Target, a protein of the WXG100 family from Thermoclostridium caenicola: MKMHVDPDRIEELGRQLKNFSYNIEDMYQYVYNMVTRLVETVEAKYHESYVRANTRALKEALGRLRNNTETAYRNLQDLAMFAINSASGYREKEYQIANRSRKTHWKHRNR

Starting binder, a nanobody: QVQLQESGGGLVQAGGSLRLSCAASGSIFSDNAMGWYRQAPGKEREFVAAISLFGRTDYADSVKGRFTISRDNAKNTVYLQMNSLKPEDTAVYYCAVLDNTTYRALYWGQGTQVTVSS

Folding the sequences together gives this model.
Amino acid sequence: MKMHVDPDRIEELGRQLKNFSYNIEDMYQYVYNMVTRLVETVEAKYHESYVRANTRALKEALGRLRNNTETAYRNLQDLAMFAINSASGYREKEYQIANRSRKTHWKHRNR
Amino acid sequence: QVQLQESGGGLVQAGGSLRLSCAASGSIFSDNAMGWYRQAPGKEREFVAAISLFGRTDYADSVKGRFTISRDNAKNTVYLQMNSLKPEDTAVYYCAVLDNTTYRALYWGQGTQVTVSS
Repeated sequence: MKMHVDPDRIEELGRQLKNFSYNIEDMYQYVYNMVTRLVETVEAKYHESYVRANTRALKEALGRLRNNTETAYRNLQDLAMFAINSASGYREKEYQIANRSRKTHWKHRNR
Repeated sequence: QVQLQESGGGLVQAGGSLRLSCAASGSIFSDNAMGWYRQAPGKEREFVAAISLFGRTDYADSVKGRFTISRDNAKNTVYLQMNSLKPEDTAVYYCAVLDNTTYRALYWGQGTQVTVSS
């Protein structure tokens, strides 16, 4: 069984993972904006103490969501960078192989 | 009230380095993207660098590889590390709080002068 590595496909995976991480930050921003606007609207309109308790709980849940999405973002960034760096390493090996091949071809031609 | 206080500007020789800091007051720093802009005499204010809430960075092509933006949410401070400075980097540098979606500046600092001598 022969294993083959394609640096172009590995780099593409890295770019896709990076794009997913940006989508995660964008999704958090959408949720943050929606929740914050809702809380502001509700608190401006209703003054009962149970309203403040409910909006406080919602803001606390939003804080937990921020922490979790930020962690996911960082993990995806780390995975993306690992893939991109690995592709660079495999390309360097391909360059060294191609350079030896060109030198051999050049010598053969000059015969 | 949101106040932005820049520091770290000055005179430096070409090839040198400076680190700009921008401290924010109030709570707005932790919920927004932050950026740096600059304005040379007789020119329009131009984008230099931005950093998102989670730390995604973006740079103007003219400073890529030389400047690094970072943020410290615990200190409500954004930084601009400027290396390999050139005379064309001479400008007043402005810190900005940015809209997270459009990256348009919502609030500006007062600016700090950076002068790069040849």

The site is helical. On the target, acidic Glu25, Asp26 and Glu70 lie among Tyr22, Tyr28, Tyr32 and Tyr73, with Gln29 and Arg66 nearby. Numbering is sequential along each chain and follows no antibody scheme. Every structure and effect here comes from computation, not experiment. Each mutant carries binder edits and is compared with the parent, the best design so far.

Q: What does p.Phe54Asp do in CDR2?

A: It is strongly disfavored by the calculation. Phe54 lies against target Glu25, Tyr28, Thr69, Glu70 and Tyr73, whereas the mutant has no reliable pose. Aspartate probably fails by removing a broad ring and bringing negative charge between glutamates.

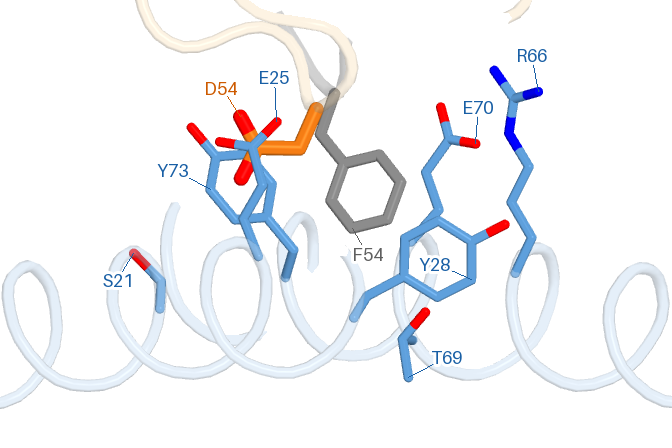
p.Phe54Asp overlaid on the parent's pose near target Glu25, Glu70 and Tyr73, with the old side chain gray, the new orange and target residues blue. Each close-up shows one of several predicted models, with close polar atoms joined by dashes; the text counts only contacts that most of the models share.

Q: How about p.Phe54Trp with p.Arg56His?

A: The pair is predicted to be neutral, so the parent stays. Tryptophan keeps the ring's contacts and adds a hydrogen bond to target Glu70. Histidine still touches target Tyr22 but lacks arginine's salt bridge to Asp26. These effects may cancel.

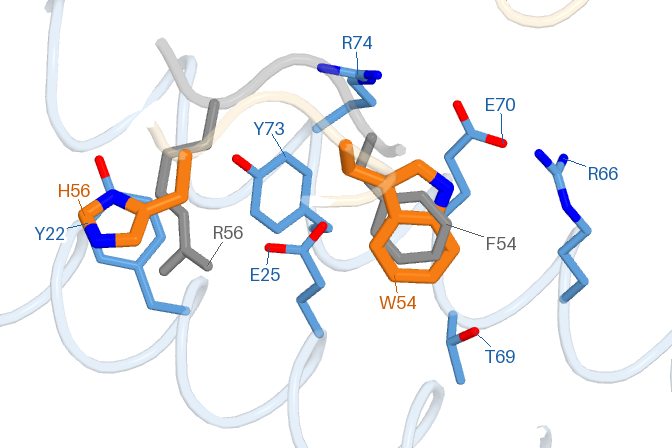
p.Phe54Trp and p.Arg56His with target Tyr22, Glu70 and Tyr73.

Q: What follows from p.Ser30Arg in CDR1?

A: A predicted gain follows, and this mutant becomes the parent. Serine and arginine make the same backbone hydrogen bond to target Arg66, so the contacts do not explain it.

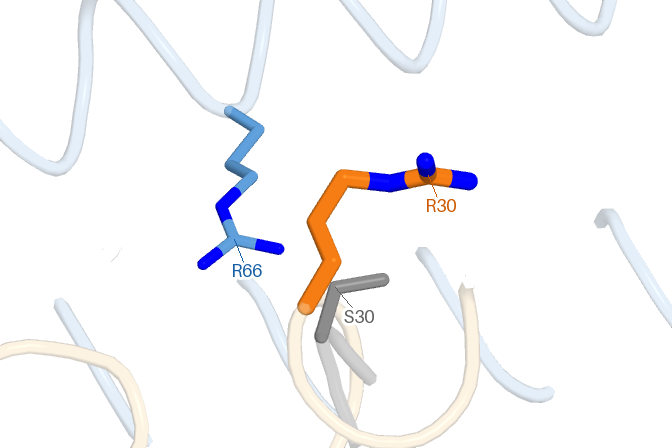
p.Ser30Arg beside target Arg66.

Q: Suppose we combine p.Asp31Met, p.Ser52Arg and p.Phe54Met?

A: That is expected to hurt badly, and no dependable pose emerges. The edits remove Asp31's salt bridge to target Arg66, the serine that bonds to target Glu25, and the Phe54 ring. The blame cannot be divided among them.

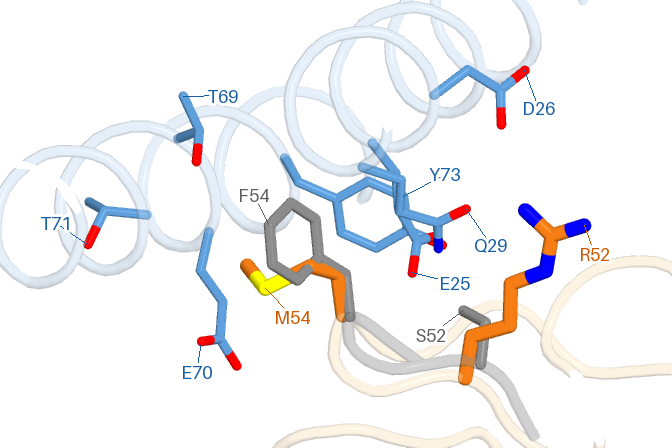
p.Phe54Met and p.Ser52Arg overlaid on the parent's pose near target Glu25, Asp26 and Tyr73.

Q: What about p.Arg56Phe alone?

A: The predicted loss is large. In this parent, Arg56 rests on target Tyr22 and makes a backbone hydrogen bond to Tyr73; the mutant cannot be placed with confidence. Since histidine was tolerated alongside Trp54, this spot near target Asp26 may need polarity more than a full charge.

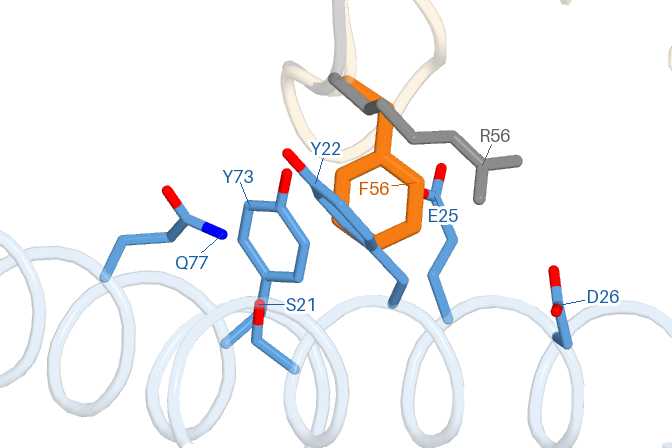
p.Arg56Phe overlaid on the parent's pose near target Tyr22, Asp26 and Tyr73.

Q: Where do p.Ala33Pro in CDR1 and p.Asp58Lys in CDR2 lead?

A: They are favored by the calculation, and both are carried forward. Neither position holds a lasting target contact before or after, though binder Asp31 gains a hydrogen bond to target Tyr32. Proline might stiffen the loop, or lysine might suit the acidic surface, but neither is tested alone.

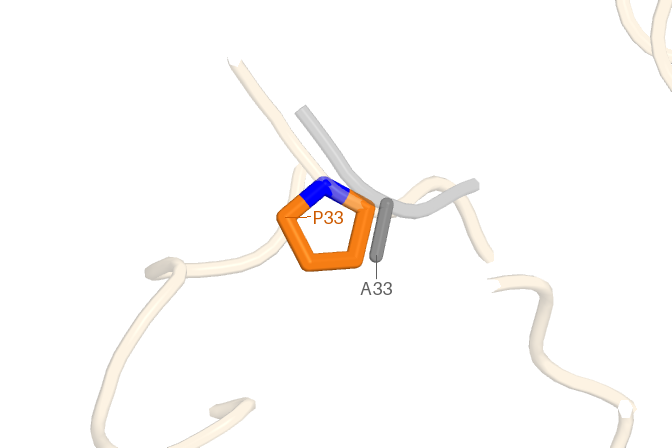
p.Ala33Pro, with no target residue near enough to draw.

Q: What happens with p.Ile28Arg, p.Met34Lys and p.Asn100Tyr?

A: The trio is predicted to be beneficial and gives the new parent. Where Ile28 had no stable contact, arginine reaches target Thr36 and forms a salt bridge with Glu40, despite lying against like-charged Arg37. In CDR3, Tyr100 trades asparagine's hydrogen bond to target Asn33 for packing across Gln29, Tyr30 and Asn33. Position 34 remains out of contact.

The pose also shifts, and binder Ser27 and Arg30 now make backbone hydrogen bonds to target Tyr32. The wider footprint plausibly helps, though the credit belongs to the set.

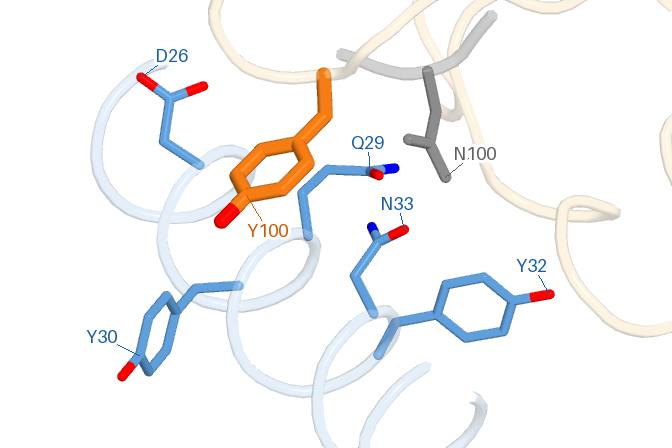
p.Asn100Tyr with target Gln29, Tyr30 and Asn33.

Q: And if we then make p.Tyr100Leu?

A: It is predicted to be deleterious. Leucine touches target Gln29, Tyr32 and Asn33 but misses Tyr30, and binder Ser27 and Arg30 lose their backbone bonds to target Tyr32. Tyrosine's longer, flat side chain apparently supports the pose better.

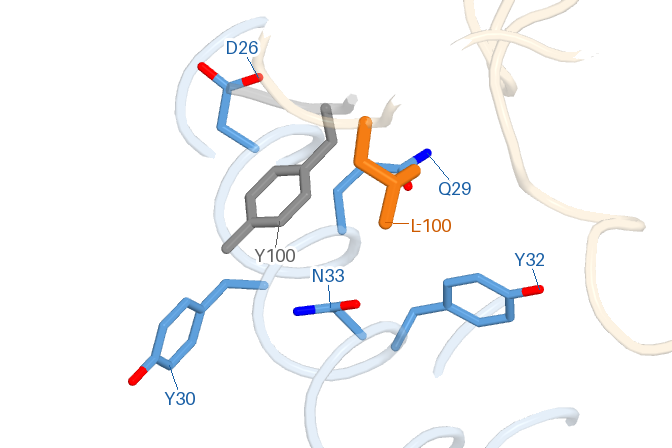
p.Tyr100Leu with target Gln29, Tyr30, Tyr32 and Asn33.

Q: How do p.Arg30Ser and p.Asp31Ser fare together?

A: The calculation disfavors them. Ser30 only grazes target Tyr32. Ser31 keeps contact with target Gln29 and Tyr32 but lacks aspartate's salt bridge to Arg66 and hydrogen bond to Tyr28. The missing carboxylate is a plausible cause, although position 30 also mattered earlier.

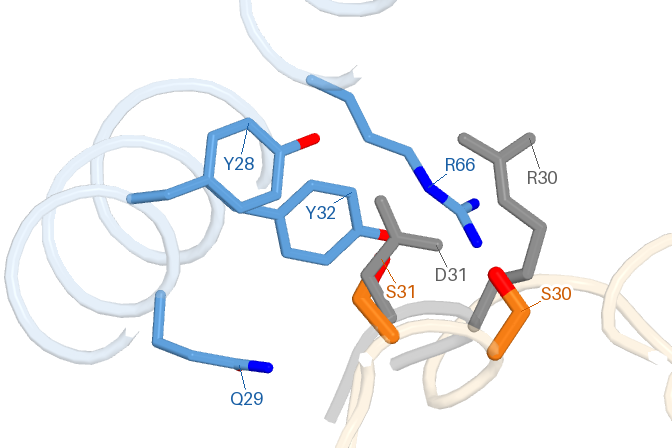
p.Asp31Ser and p.Arg30Ser with target Tyr28, Tyr32 and Arg66.

Q: What comes of p.Arg28Ile with p.Asp31Asn?

A: A large loss is predicted. Isoleucine cannot form the salt bridge to target Glu40, and asparagine, though shaped like aspartate, loses target Arg66 and Tyr28. Farther away, binder Arg56 loses its bridge to target Asp26. Charge pairing seems important across this face.

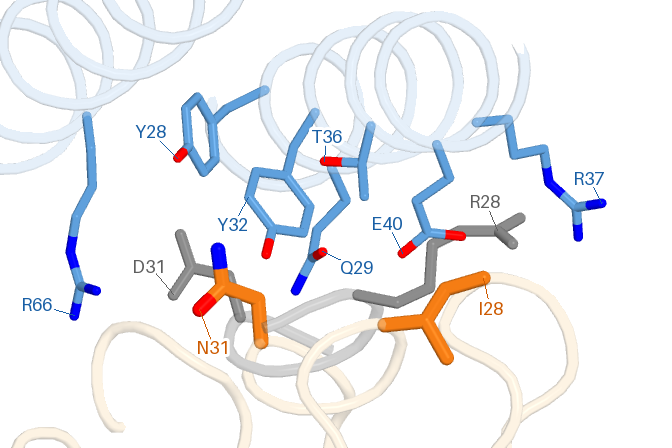
p.Asp31Asn and p.Arg28Ile with target Tyr28, Glu40 and Arg66.

Q: Now take p.Arg28Ile, p.Arg30Ser and p.Ser52Thr. What changes?

A: The calculation finds little difference, and the parent is retained. Ile28 touches target Glu40 without a salt bridge, while Ser30 keeps the backbone bond to target Tyr32. Thr52 preserves the hydrogen bond to target Glu25 and adds packing, and binder Phe29 settles against target Asn33 and Thr36.

Both arginines can therefore go in this setting. That points to Asp31 in the previous two losses, unless threonine is compensating here.

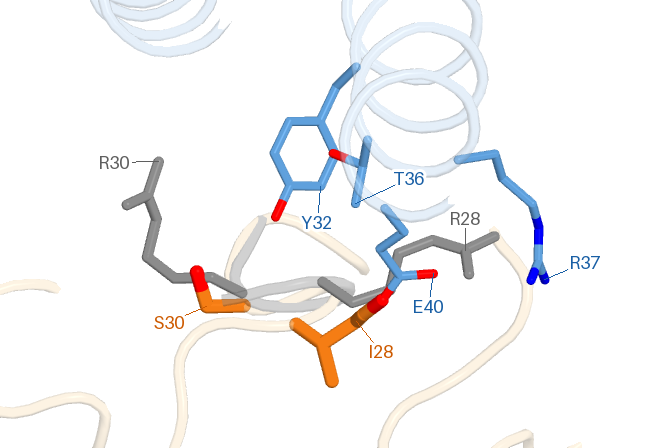
p.Arg28Ile and p.Arg30Ser with target Tyr32, Thr36 and Glu40.

Q: What is the effect of p.Phe29Gln plus p.Ser52Arg?

A: They are expected to leave binding about the same, and neither is kept. Gln29 of the binder makes a backbone bond to target Tyr32, which Phe29 only brushed, while binder Ser27 loses its own. Arg52 replaces serine's hydrogen bond with salt bridges to target Glu25 and Asp26. Added charge pairs need not bring a net gain, perhaps because burying charges costs hydration.

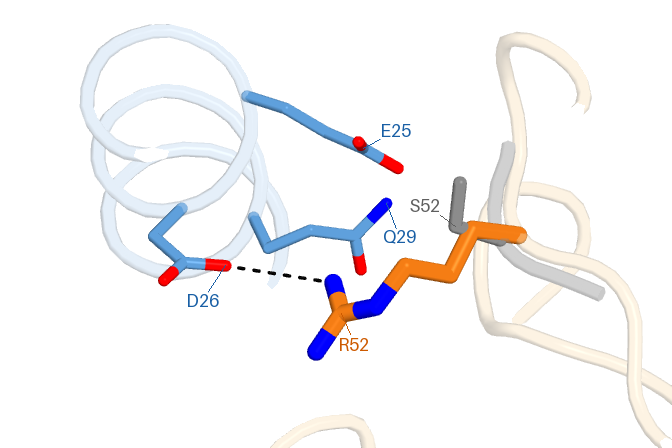
p.Ser52Arg with target Glu25, Asp26 and Gln29.

Q: Consider p.Phe29Leu, p.Leu53Phe and p.Phe54Tyr. How do they do?

A: This combination is expected to hurt. Position 29 stays marginal. Phe53 retains leucine's contact with target Arg66 but loses Tyr28. Tyr54 picks up that contact and adds hydrogen bonds to target Thr69 and the backbone of Arg66 and Glu70. The contacts offer no clear cause.

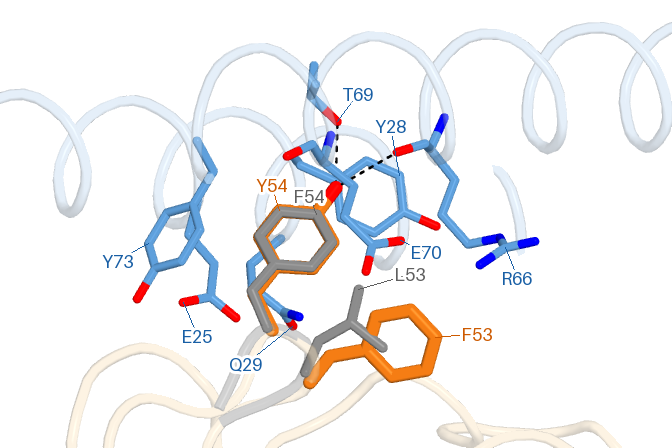
p.Phe54Tyr and p.Leu53Phe with target Tyr28, Arg66 and Thr69.

Q: What do p.Arg28Lys, p.Pro33Leu and p.Phe54His produce?

A: They produce a large predicted loss. Lys28 holds none of arginine's contacts, and position 33 still only skims target Gln29. His54 hydrogen-bonds to target Glu25 and Glu70 but no longer packs against Thr69 or Glu70. Several CDR1 backbone bonds to target Tyr32 vanish too, so the damage appears spread over both loops.

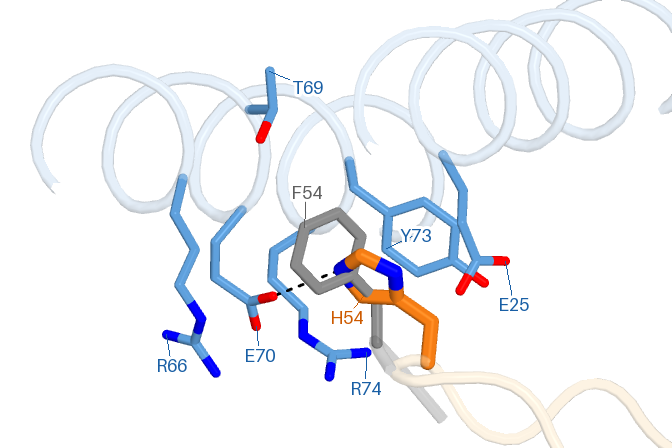
p.Phe54His with target Glu25, Glu70 and Tyr73.

Q: How does the set p.Phe29Met, p.Phe54Asp and p.Tyr100Phe compare?

A: It is predicted to be strongly deleterious, with no trustworthy pose. Phe29 had little contact to lose, and position 100 keeps a ring, but position 54 gives up its packing. Asp54 was very costly alone and could account for this, so we learn little about the other edits.

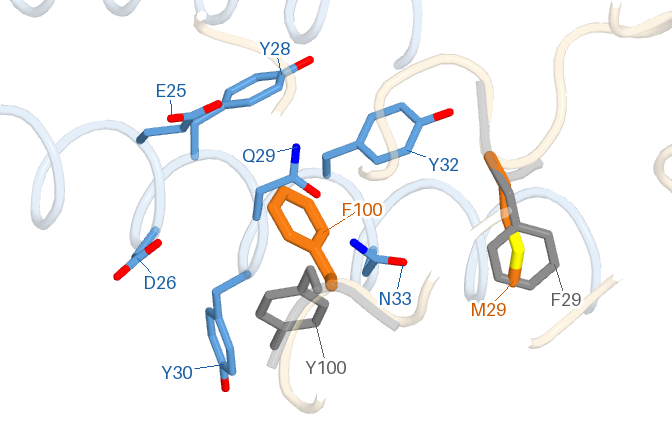
p.Tyr100Phe and p.Phe29Met overlaid on the parent's pose near target Gln29, Tyr30 and Tyr32.

Q: What about pairing p.Pro33Ser with p.Phe54Tyr?

A: The result is a predicted loss. Serine, like proline, hardly meets target Gln29. Tyr54 keeps phenylalanine's contacts and again adds hydrogen bonds around target Thr69. Both Tyr54 mutants fall behind, suggesting that the hydroxyl does not repay its burial, though losing proline could contribute here.

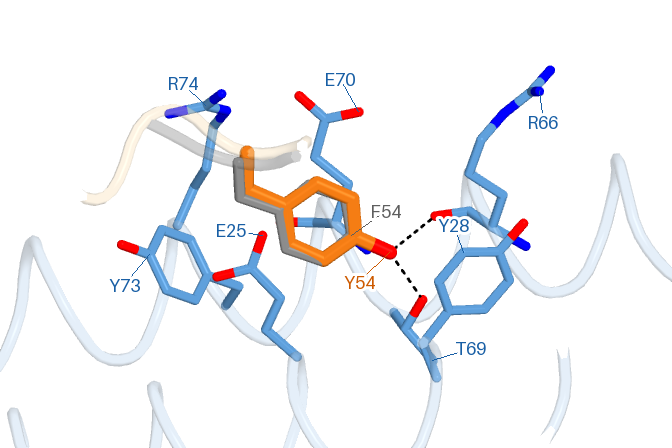
p.Phe54Tyr with target Arg66, Thr69 and Glu70.

The best design overall carries p.Ile28Arg, p.Ser30Arg, p.Ala33Pro, p.Met34Lys, p.Asp58Lys and p.Asn100Tyr. It has a confidently modelled interface and a large predicted gain over the start.

Final sequence: QVQLQESGGGLVQAGGSLRLSCAASGSRFRDNPKGWYRQAPGKEREFVAAISLFGRTKYADSVKGRFTISRDNAKNTVYLQMNSLKPEDTAVYYCAVLDYTTYRALYWGQGTQVTVSS

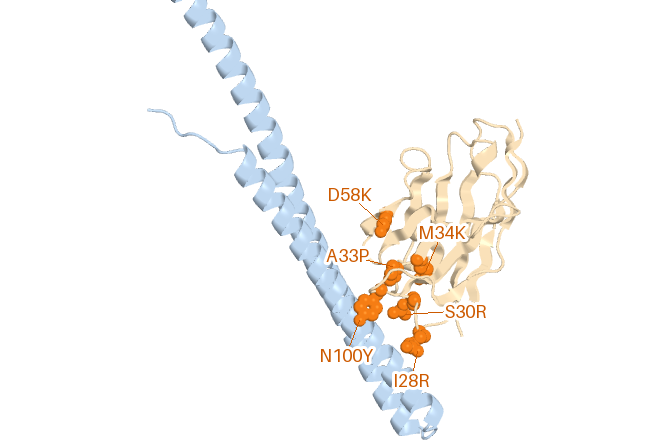
The final complex, with the target pale blue, the binder pale orange and side chains that differ from the start as orange spheres.

For this target, the predictions favor a large, mostly nonpolar ring at binder position 54, against target Glu25, Thr69, Glu70 and Tyr73. Phenylalanine serves, and tryptophan is tolerated alongside His56. They also favor aspartate at 31, facing target Arg66 and Tyr28, and tyrosine at 100, spanning target Gln29, Tyr30 and Asn33. Position 56 appears to need a polar side chain near target Tyr22 and Asp26, and 52 a hydrogen-bond donor for target Glu25. Arginines at 28 and 30 belong to improved designs but can be replaced in some settings.

The calculations argue against Asp54, Phe56 and Leu100 and, less directly, against uncharged residues at 31 or tyrosine and histidine at 54. Extra hydrogen bonds alone are no assurance of a better predicted interface.